The target is 2,5-dichlorohydroquinone reductive dechlorinase from Pseudomonadota.

Target sequence: MTHPLMTMAASARAAIQDPRRSTVVGDSANPRFELFHAASSLCSQKVRTVLHEKALPYRSNDMLILSSMGPSGLVPAEHYSPAYIRLRLIAARELDLQFVSGYSGRTSVETEGFDPCVVPLLVDYQAGRVVADSRRICTYLDAVSRTPVQLVPDNPEARTEVMRQVGIVDRIPNGALLYGFHPDADRRPDALKSSMETVYDYKIMALEGLIAIHAGDAELVAACRAKIEKESAGKKVCHDPAFQRAARQHAGDLLKGLERDLAAKSFSCLWGNAFSLADVLWGVNLVRMNYLGLSSMWAGLPHVERYFDALARRPSLCKEAIQASVRSMPYSAHMDAVVDCPAAAAA

Starting binder: MSRQERMRELRQQMKELNQILFALQRQFARARSDFRRAIRATKNSGDPEERQELIRSFNEYARDYFRTFSYYFRQYYRAFRELNRLK

Backbone model:
Amino acid sequence: MTHPLMTMAASARAAIQDPRRSTVVGDSANPRFELFHAASSLCSQKVRTVLHEKALPYRSNDMLILSSMGPSGLVPAEHYSPAYIRLRLIAARELDLQFVSGYSGRTSVETEGFDPCVVPLLVDYQAGRVVADSRRICTYLDAVSRTPVQLVPDNPEARTEVMRQVGIVDRIPNGALLYGFHPDADRRPDALKSSMETVYDYKIMALEGLIAIHAGDAELVAACRAKIEKESAGKKVCHDPAFQRAARQHAGDLLKGLERDLAAKSFSCLWGNAFSLADVLWGVNLVRMNYLGLSSMWAGLPHVERYFDALARRPSLCKEAIQASVRSMPYSAHMDAVVDCPAAAAA
Amino acid sequence: MSRQERMRELRQQMKELNQILFALQRQFARARSDFRRAIRATKNSGDPEERQELIRSFNEYARDYFRTFSYYFRQYYRAFRELNRLK
């Protein structure tokens, strides 16, 4: 029996040019979960880390999230495909949120609105649901799965503190840290920095092309226009010294808060033998900051420093954040000292 | 120049620019793959000066690549937008 959601997901998978990037992870011929993601996507890394920690089988669709030049013209990023956007719009209706229209450098639906053209996206075939936003996907997976691993504690007080940390991570301007040119100290890998000079124009051109091709599809056109507005706003501020200094300062302030919370042991974390969703979200973000050359932001924060070192050794974060970044993003010398990964040597 | 003649001219310009951009992109992908392999290999040699020279050389190549790509990409994008306005 064909489930309507299965048909829509199959259409979204068809946008993936290399079928080898659509695979099943784990021991299920027909996994309950299907994930549309990208190896390099910070938000995707959060979700894959949760899936790894809980040992959940899923169909993995590793999408190309950068547009490229093909032999006969522009090839739009795979997550800009009409079929994928339509699948995401199911989640939009459940959230009852406006499309994103501005830019703060953050990525959470809680702070930004709904982005119709982004990864990750989760399909749950058992529940018949499509779930968007990495925070929402992570909490959903933890809540609906029956595994011994619980990432959000049952104890109400412990749950409140873990979810407070999750809310703090949502305020990290991870988009601004990745795309922005900081005026004083831009230590991003040279190849990454150079590619960022044109990244917004590439995104906007691909979306303009989709609007031109699909002009009669009002819903798709509205989604592409909203994404163009976001990317245009990001382009406007990516070289703005005041915006970039403020984004870095805000990230630093959040790390000082984390230092205090780790010292006080105010939430379930790796050190308390209760690895939690807070560790997942902080771990992915700290790995990204290290990749970008921002680890100096915690050089005077000894609890954050030790926390990062411990998280970098966690198998799920090593595989789903560290190794994924190394294989899918421009080379970063900042990552050379981070990984102790004997599994890479075995391969 | 008629609207149709201009559109034909823009399509030809975009086709020529596309060939250049595609070739540059493929060349860079090959160079990046070679660099990743070489960097992995220096892990075993233990010569930090060779490793640093590989990084410096690739970074220089990458900067030149992105500058050249950006030059042609801007022309392609301008032609693309003008063509869309004429349609």
């Amino acid at each position: 029996m064909t489930h309507p959601l299965m048909t829509m997901a199959a259409s979204a998978r068809a946008a993936i040019q290399d079928p080898r990037r659509s695979t099943v992870v784990g021991d299920s011929a027909n996994p309950r979960f299907e994930l549309f993601h990208a190896a390099s996507s910070l938000c995707s890394q959060k979700v894959r880390t949760v899936l790894h920690e809980k040992a959940l089988p899923y169909r993995s669709n590793d999408m190309l999230i950068l547009s490229s030049m093909g032999p006969s013209g522009l090839v739009p990023a795979e997550h800009y495909s009409p079929a994928y956007i339509r699948l995401r719009l199911i989640a939009a209706r459940e959230l009852d949120l406006q499309f994103v229209s501005g830019y703060s450098g953050r990525t959470s639906v809680e702070t930004e609105g709904f982005d119709p053209c982004v990864v990750p996206l989760l399909v749950d075939y058992q529940a018949g649901r499509v779930v968007a936003d990495s925070r929402r996907i992570c909490t959903y997976l933890d809540a609906v799965s029956r595994t011994p691993v619980q990432l959000v504690p049952d104890n109400p007080e412990a749950r409140t503190e873990v979810m407070r940390q999750v809310g703090i991570v949502d305020r990290i301007p991870n988009g601004a840290l990745l795309y922005g040119f900081h005026p004083d100290a831009d230590r991003r890998p040279d190849a990454l920095k150079s590619s960022m000079e044109t990244v917004y124009d590439y995104k906007i051109m691909a979306l303009e092309g989709l609007i031109a091709i699909h002009a009669g599809d009002a819903e798709l056109v509205a989604a592409c226009r909203a994404k163009i507005e976001k990317e245009s706003a990001g382009k406007k501020v990516c070289h703005d010294p005041a915006f970039q200094r403020a984004a870095r300062q805000h990230a630093g302030d959040l790390l000082k808060g984390l230092e205090r919370d780790l010292a006080a042991k105010s939430f379930s974390c790796l050190w308390g033998n209760a690895f939690s969703l807070a560790d997942v979200l902080w771990g992915v973000n700290l790995v990204r900051m290290n990749y970008l050359g921002l680890s100096s932001m915690w050089a005077g924060l000894p609890h954050v420093e030790r926390y990062f070192d411990a998280l970098a050794r966690r198998p799920s974060l090593c595989k789903e954040a560290i190794q994924a970044s190394v294989r899918s993003m421009p080379y970063s010398a900042h990552m050379d000292a981070v990984v102790d990964c004997p599994a890479a040597a075995a391969a | 120049m008629s609207r149709q003649e201009r559109m034909r001219e823009l399509r030809q310009q975009m086709k020529e620019l596309n060939q250049i951009l595609f070739a540059l992109q493929r060349q860079f992908a090959r160079a990046r793959s070679d660099f990743r392999r070489a960097i992995r290999a220096t892990k075993n040699s233990g010569d930090p000066e060779e490793r640093q020279e590989l990084i410096r050389s690739f970074n220089e190549y990458a900067r030149d690549y992105f500058r050249t790509f950006s030059y042609y990409f801007r022309q392609y994008y301008r032609a693309f937008r003008e063509l869309n306005r004429l349609k």

Every structure and binding outcome here is a computed prediction, not a measurement.

Q: What happens when the binder's Tyr77, in helix 2, is mutated to Asn?

A: Predicted binding is about the same. Tyr77 lies against the target's Asp201 and Met205, while the shorter Asn keeps only Met205, and some distant contacts with target Tyr331 and Asp190 disappear. The starting binder remains the working design.

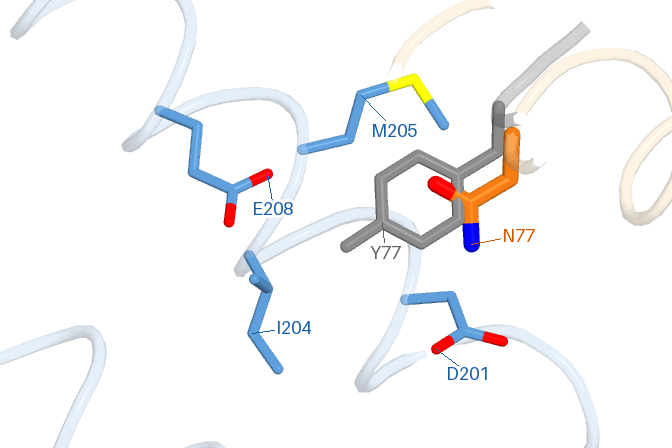
Tyr77 to Asn near target Asp201 and Met205, with the old side chain gray, the new one orange and target residues blue. The close-ups each come from a single predicted structure, whose polar contacts are dashed; some don't hold up in repeat predictions, and the text doesn't count them.

Q: How does the binder fare with Leu21 to Val and Phe22 to Ser, both in helix 1?

A: The pair is expected to hurt and is dropped. Val21 still touches target Met69, but Ser22 trades a ring resting on target Gly70 and Pro71 for a hydrogen bond to the Gly70 backbone. Lost nonpolar surface is a plausible cause, though either mutation could be responsible.

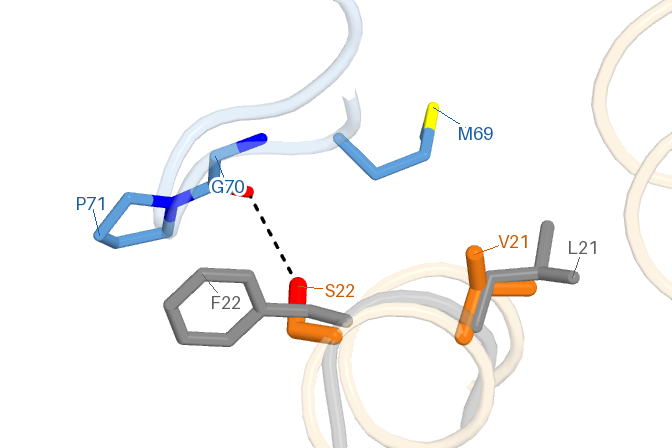
Leu21 to Val and Phe22 to Ser, with target Met69, Gly70 and Pro71.

Q: What about Phe22 to Leu alone?

A: Little change is predicted, so Phe22 stays. Leu covers the target's Gly70 and Pro71 and also reaches Met69, suggesting that this patch accepts a sizeable nonpolar side chain with or without a ring.

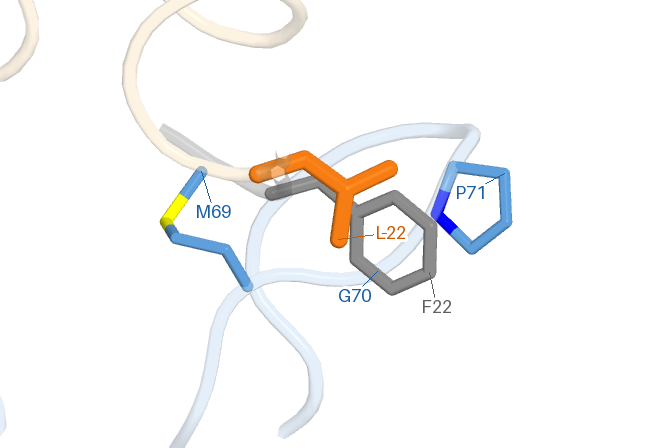
Phe22 to Leu beside target Met69, Gly70 and Pro71.

Q: What does Ser70 to Arg, in the binder's helix 2, do?

A: It is predicted to stabilize the complex and joins the working design. Ser70 only grazes target Thr198. Arg lies along the target's Glu197 and Thr198 and hydrogen-bonds to the backbone of Ser194. Its length probably closes a gap, and its positive charge may suit the acidic Glu197.

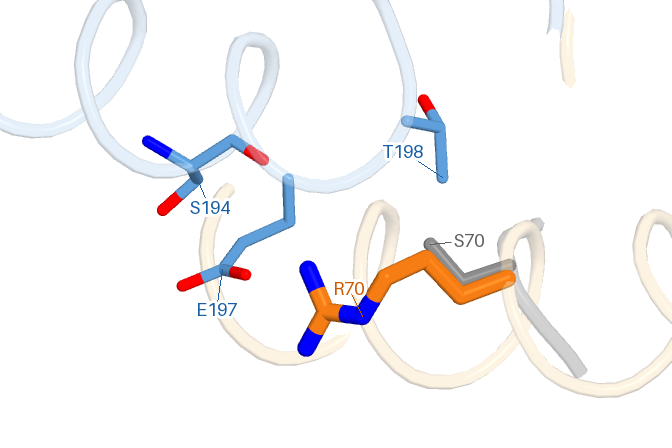
Ser70 to Arg with target Ser194, Glu197 and Thr198.

Q: How does a trial of Phe22 to Tyr turn out?

A: The mutation is expected to be neutral and is set aside. Either ring rests on target Gly70 and Pro71, and the added hydroxyl finds no hydrogen-bond partner on the target.

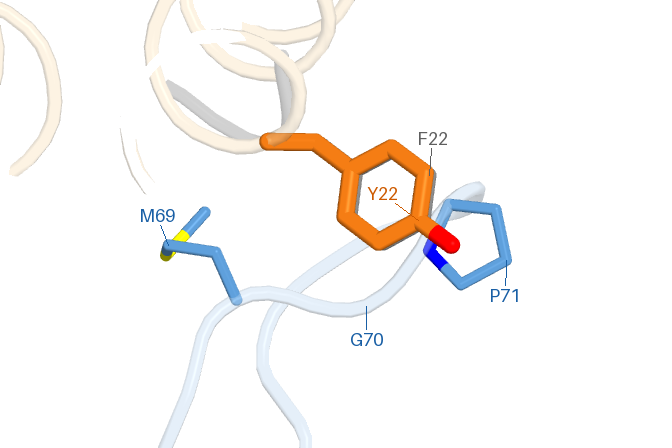
Phe22 to Tyr beside target Met69, Gly70 and Pro71.

Q: What follows from Arg40 to Ile in helix 1 with Asn59 to Trp in helix 2?

A: Together they are predicted to destabilize the complex, and neither is kept. Binder position 40 has no lasting target contact before or after. Trp59 still touches target Asp190 but loses the hydrogen bond that Asn makes to it. A bulky ring may suit that carboxylate less than a small amide, although this trial cannot separate the mutations.

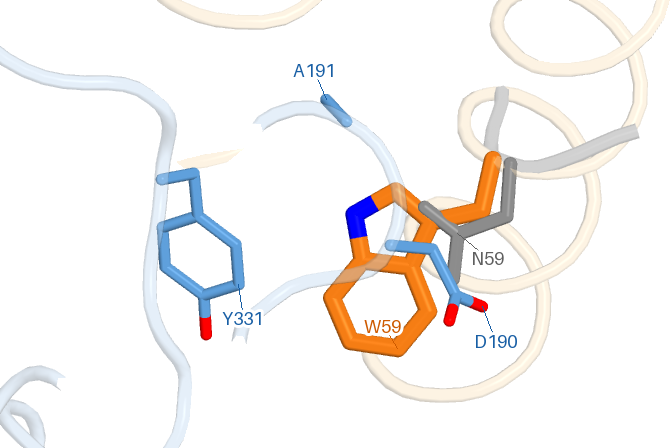
Asn59 to Trp with target Asp190, Ala191 and Tyr331.

Q: What is the effect of Arg51 to Lys, early in helix 2?

A: Predicted stability holds about level, and Arg51 stays. Lys preserves the salt bridge to target Asp336 but gives up the hydrogen bond to target Tyr331, which therefore seems dispensable.

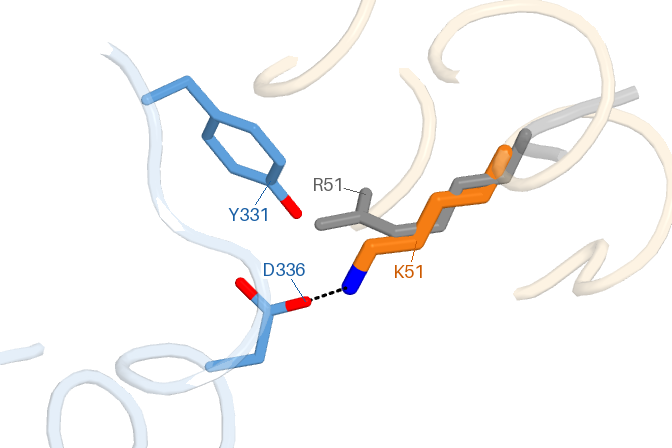
Arg51 to Lys with target Tyr331 and Asp336.

Q: What if Arg40 to Phe is combined with Tyr76 to Leu, late in helix 2?

A: The pair is expected neither to help nor to hurt, so the working design stands. Phe40 gains a contact with target Val326, and Leu76 meets target Met69 and Met205 just as Tyr does. These flexible, nonpolar methionines appear to accept either partner, though opposing effects of the mutations could cancel.

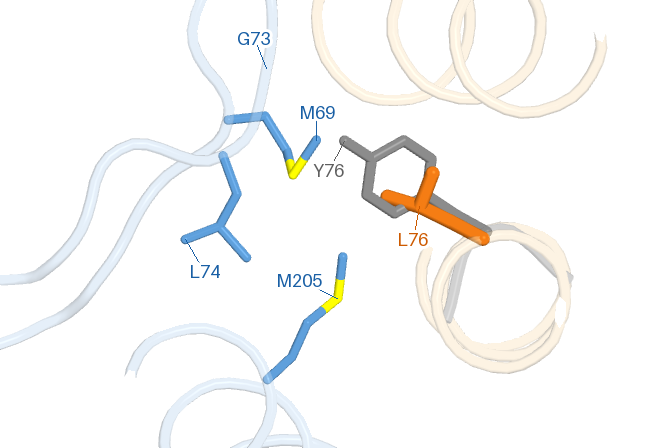
Tyr76 to Leu among target Met69, Gly73, Leu74 and Met205.

Q: How does the binder respond to Lys43 to Arg, in helix 1, with Tyr76 to Trp?

A: This trial is predicted to destabilize the complex severely, and both mutations are discarded. Lys43 has no persistent partner, and Arg only brushes target Asp336 and Val339. Trp76 keeps target Met69 but exchanges Met205 for Leu74. Elsewhere, the binder's Asn18, Arg36 and Tyr77 lose contacts with target Met69, Val326 and Asp201, respectively. The larger ring may shift how the binder sits, but it is not tested alone.

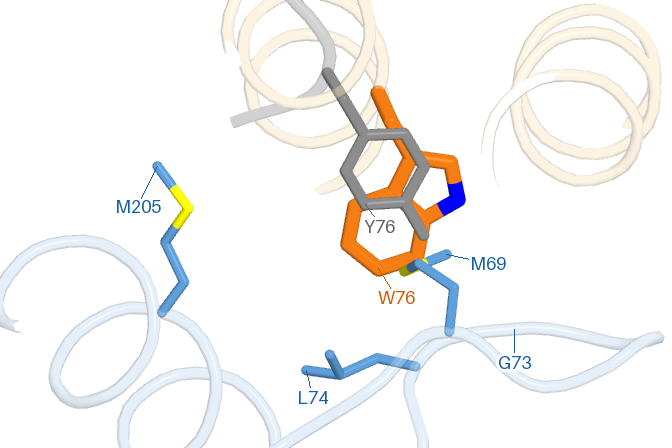
Tyr76 to Trp among target Met69, Gly73, Leu74 and Met205.

Q: What comes of Ile39 to Leu in helix 1?

A: No real difference in binding is expected, and Ile39 is retained. Both nonpolar isomers sit against the ring of target Tyr331. Binder Arg51 loses its hydrogen bond to that tyrosine, again at no evident cost.

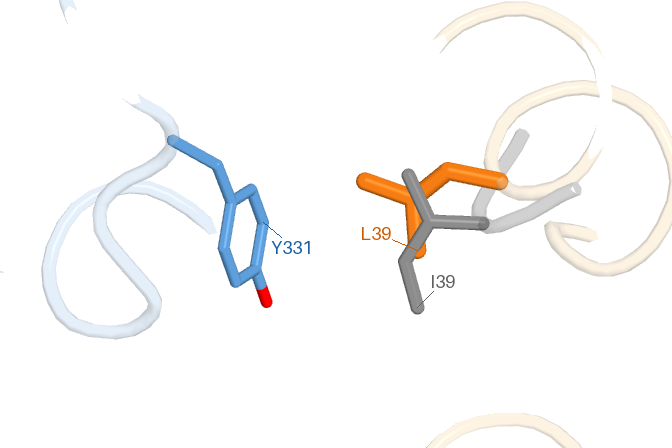
Ile39 to Leu beside target Tyr331.

Q: What happens when Phe22 to Tyr is paired with Arg74 to Tyr in helix 2?

A: The combination is expected to help, and both enter the working design. Tyr22 keeps the contacts with target Gly70 and Pro71. Whereas Arg74 has no consistent partner, Tyr74 lies against target Thr198 and Asp201 and hydrogen-bonds to Asp201. Since Phe22 to Tyr alone is neutral on the same background, the gain probably comes from Tyr74, whose ring and hydroxyl offer both surface contact and a polar link.

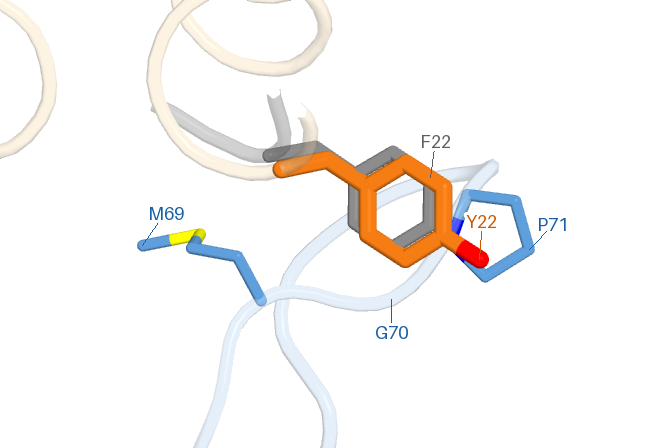
Phe22 to Tyr with target Met69, Gly70 and Pro71.

Q: How does Ala62 to Val, in helix 2, compare?

A: It leaves predicted binding essentially unchanged and is not adopted. Val makes fuller contact with target Ala191 than Ala does, but binder Phe66 loses its own contact there, so one may simply replace the other. Binder Gln25 also gains a hydrogen bond to target Tyr202, without apparent benefit.

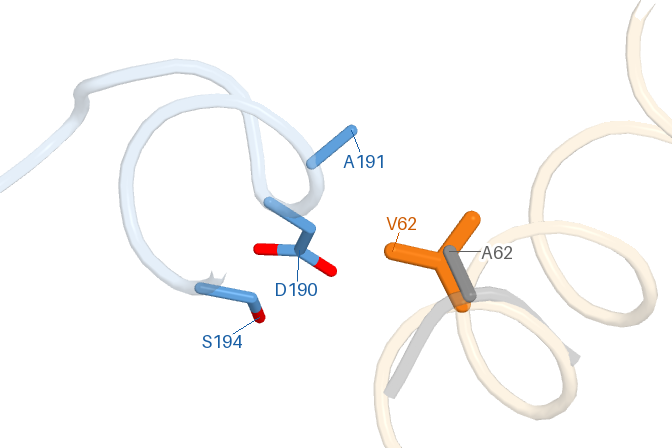
Ala62 to Val near target Asp190, Ala191 and Ser194.

Q: What do Glu50 to Arg and Phe69 to His, both in helix 2, do together?

A: The complex is predicted to be about as stable as before, and neither is carried forward. Binder position 50 makes no sustained target contact either way. His69 still lies against target Tyr202 and adds a hydrogen bond to it, while binder Ile39 and Arg51 lose contacts with target Tyr331, possibly offsetting that gain.

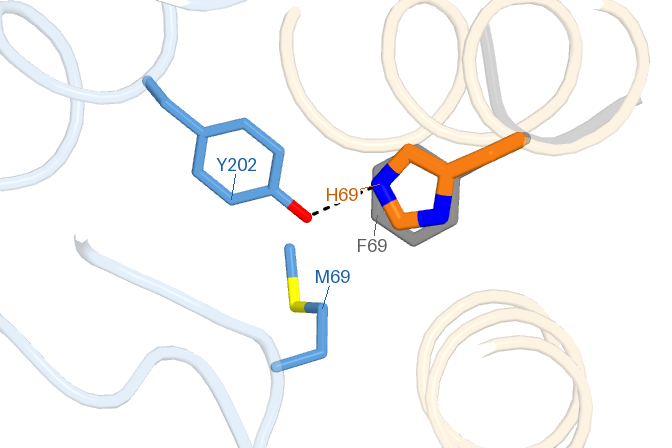
Phe69 to His with target Met69 and Tyr202.

Q: What results from Lys43 to Arg together with Ala62 to Val?

A: The expected effect is negligible, so the working design is unchanged. By now Lys43 forms a salt bridge with target Asp340, which Arg preserves, and Val62 again meets target Ala191. Tolerance of Arg43 here points to Trp76 as the likelier cause of the earlier large loss, although the background differs.

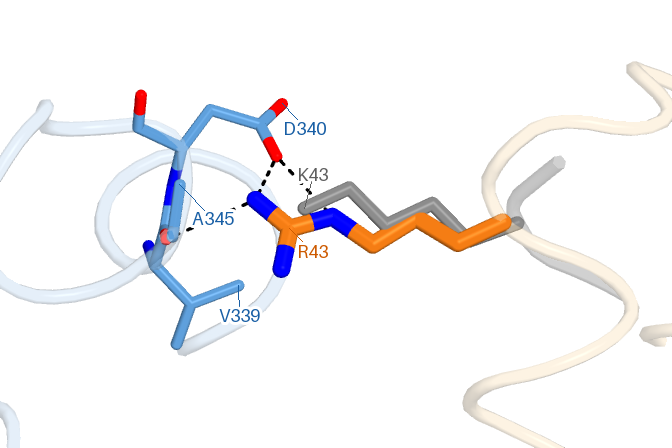
Lys43 to Arg near target Val339, Asp340 and Ala345.

The best design overall carries Phe22 to Tyr, Ser70 to Arg and Arg74 to Tyr, and is predicted to bind far better than the start, with a confidently modelled interface.

Final binder: MSRQERMRELRQQMKELNQILYALQRQFARARSDFRRAIRATKNSGDPEERQELIRSFNEYARDYFRTFRYYFYQYYRAFRELNRLK

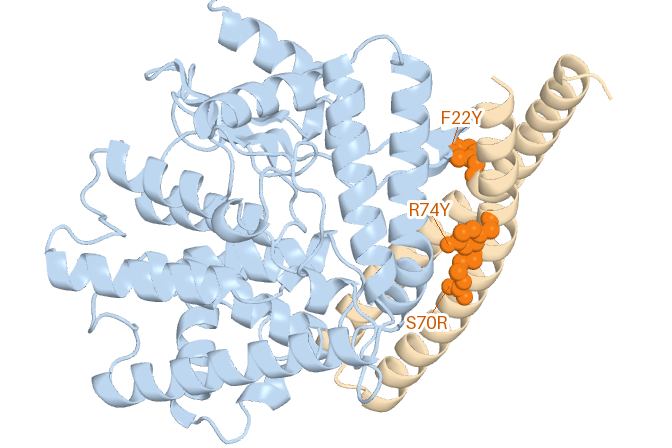
The whole final complex, with the target pale blue, the binder pale orange and side chains that differ from the start as orange spheres.

The predictions favor a binder that covers the target's helical face from Asp190 to Gly209 with large side chains. The gains point to a long Arg at binder position 70, reaching target Glu197 and Thr198, and a Tyr at 74, bonding to target Asp201. Binder aromatics at 66, 69, 73, 76, 77 and 80 surround them, though not every ring appears essential. At either end, binder Arg63 and Arg81 pair with target Asp190 and Glu208.

Around target Met69 to Gly73, the models favor Leu at binder position 21, Phe, Tyr or Leu at 22, and amides at 18 and 25 that bond to backbone. Near target Tyr331, they place nonpolar binder residues at 35, 39 and 55, a backbone-bonding Arg at 36, and positive charges at 43 and 51 facing target Asp340 and Asp336. Several of these positions are never varied, so their roles rest on modelled contacts alone.

The changes to avoid, each inferred from paired mutations, are shrinking binder positions 21 and 22 together, replacing the hydrogen-bonding Asn59 with Trp and, above all, putting Trp at 76, where Tyr or Leu appears to fit against the target's methionines.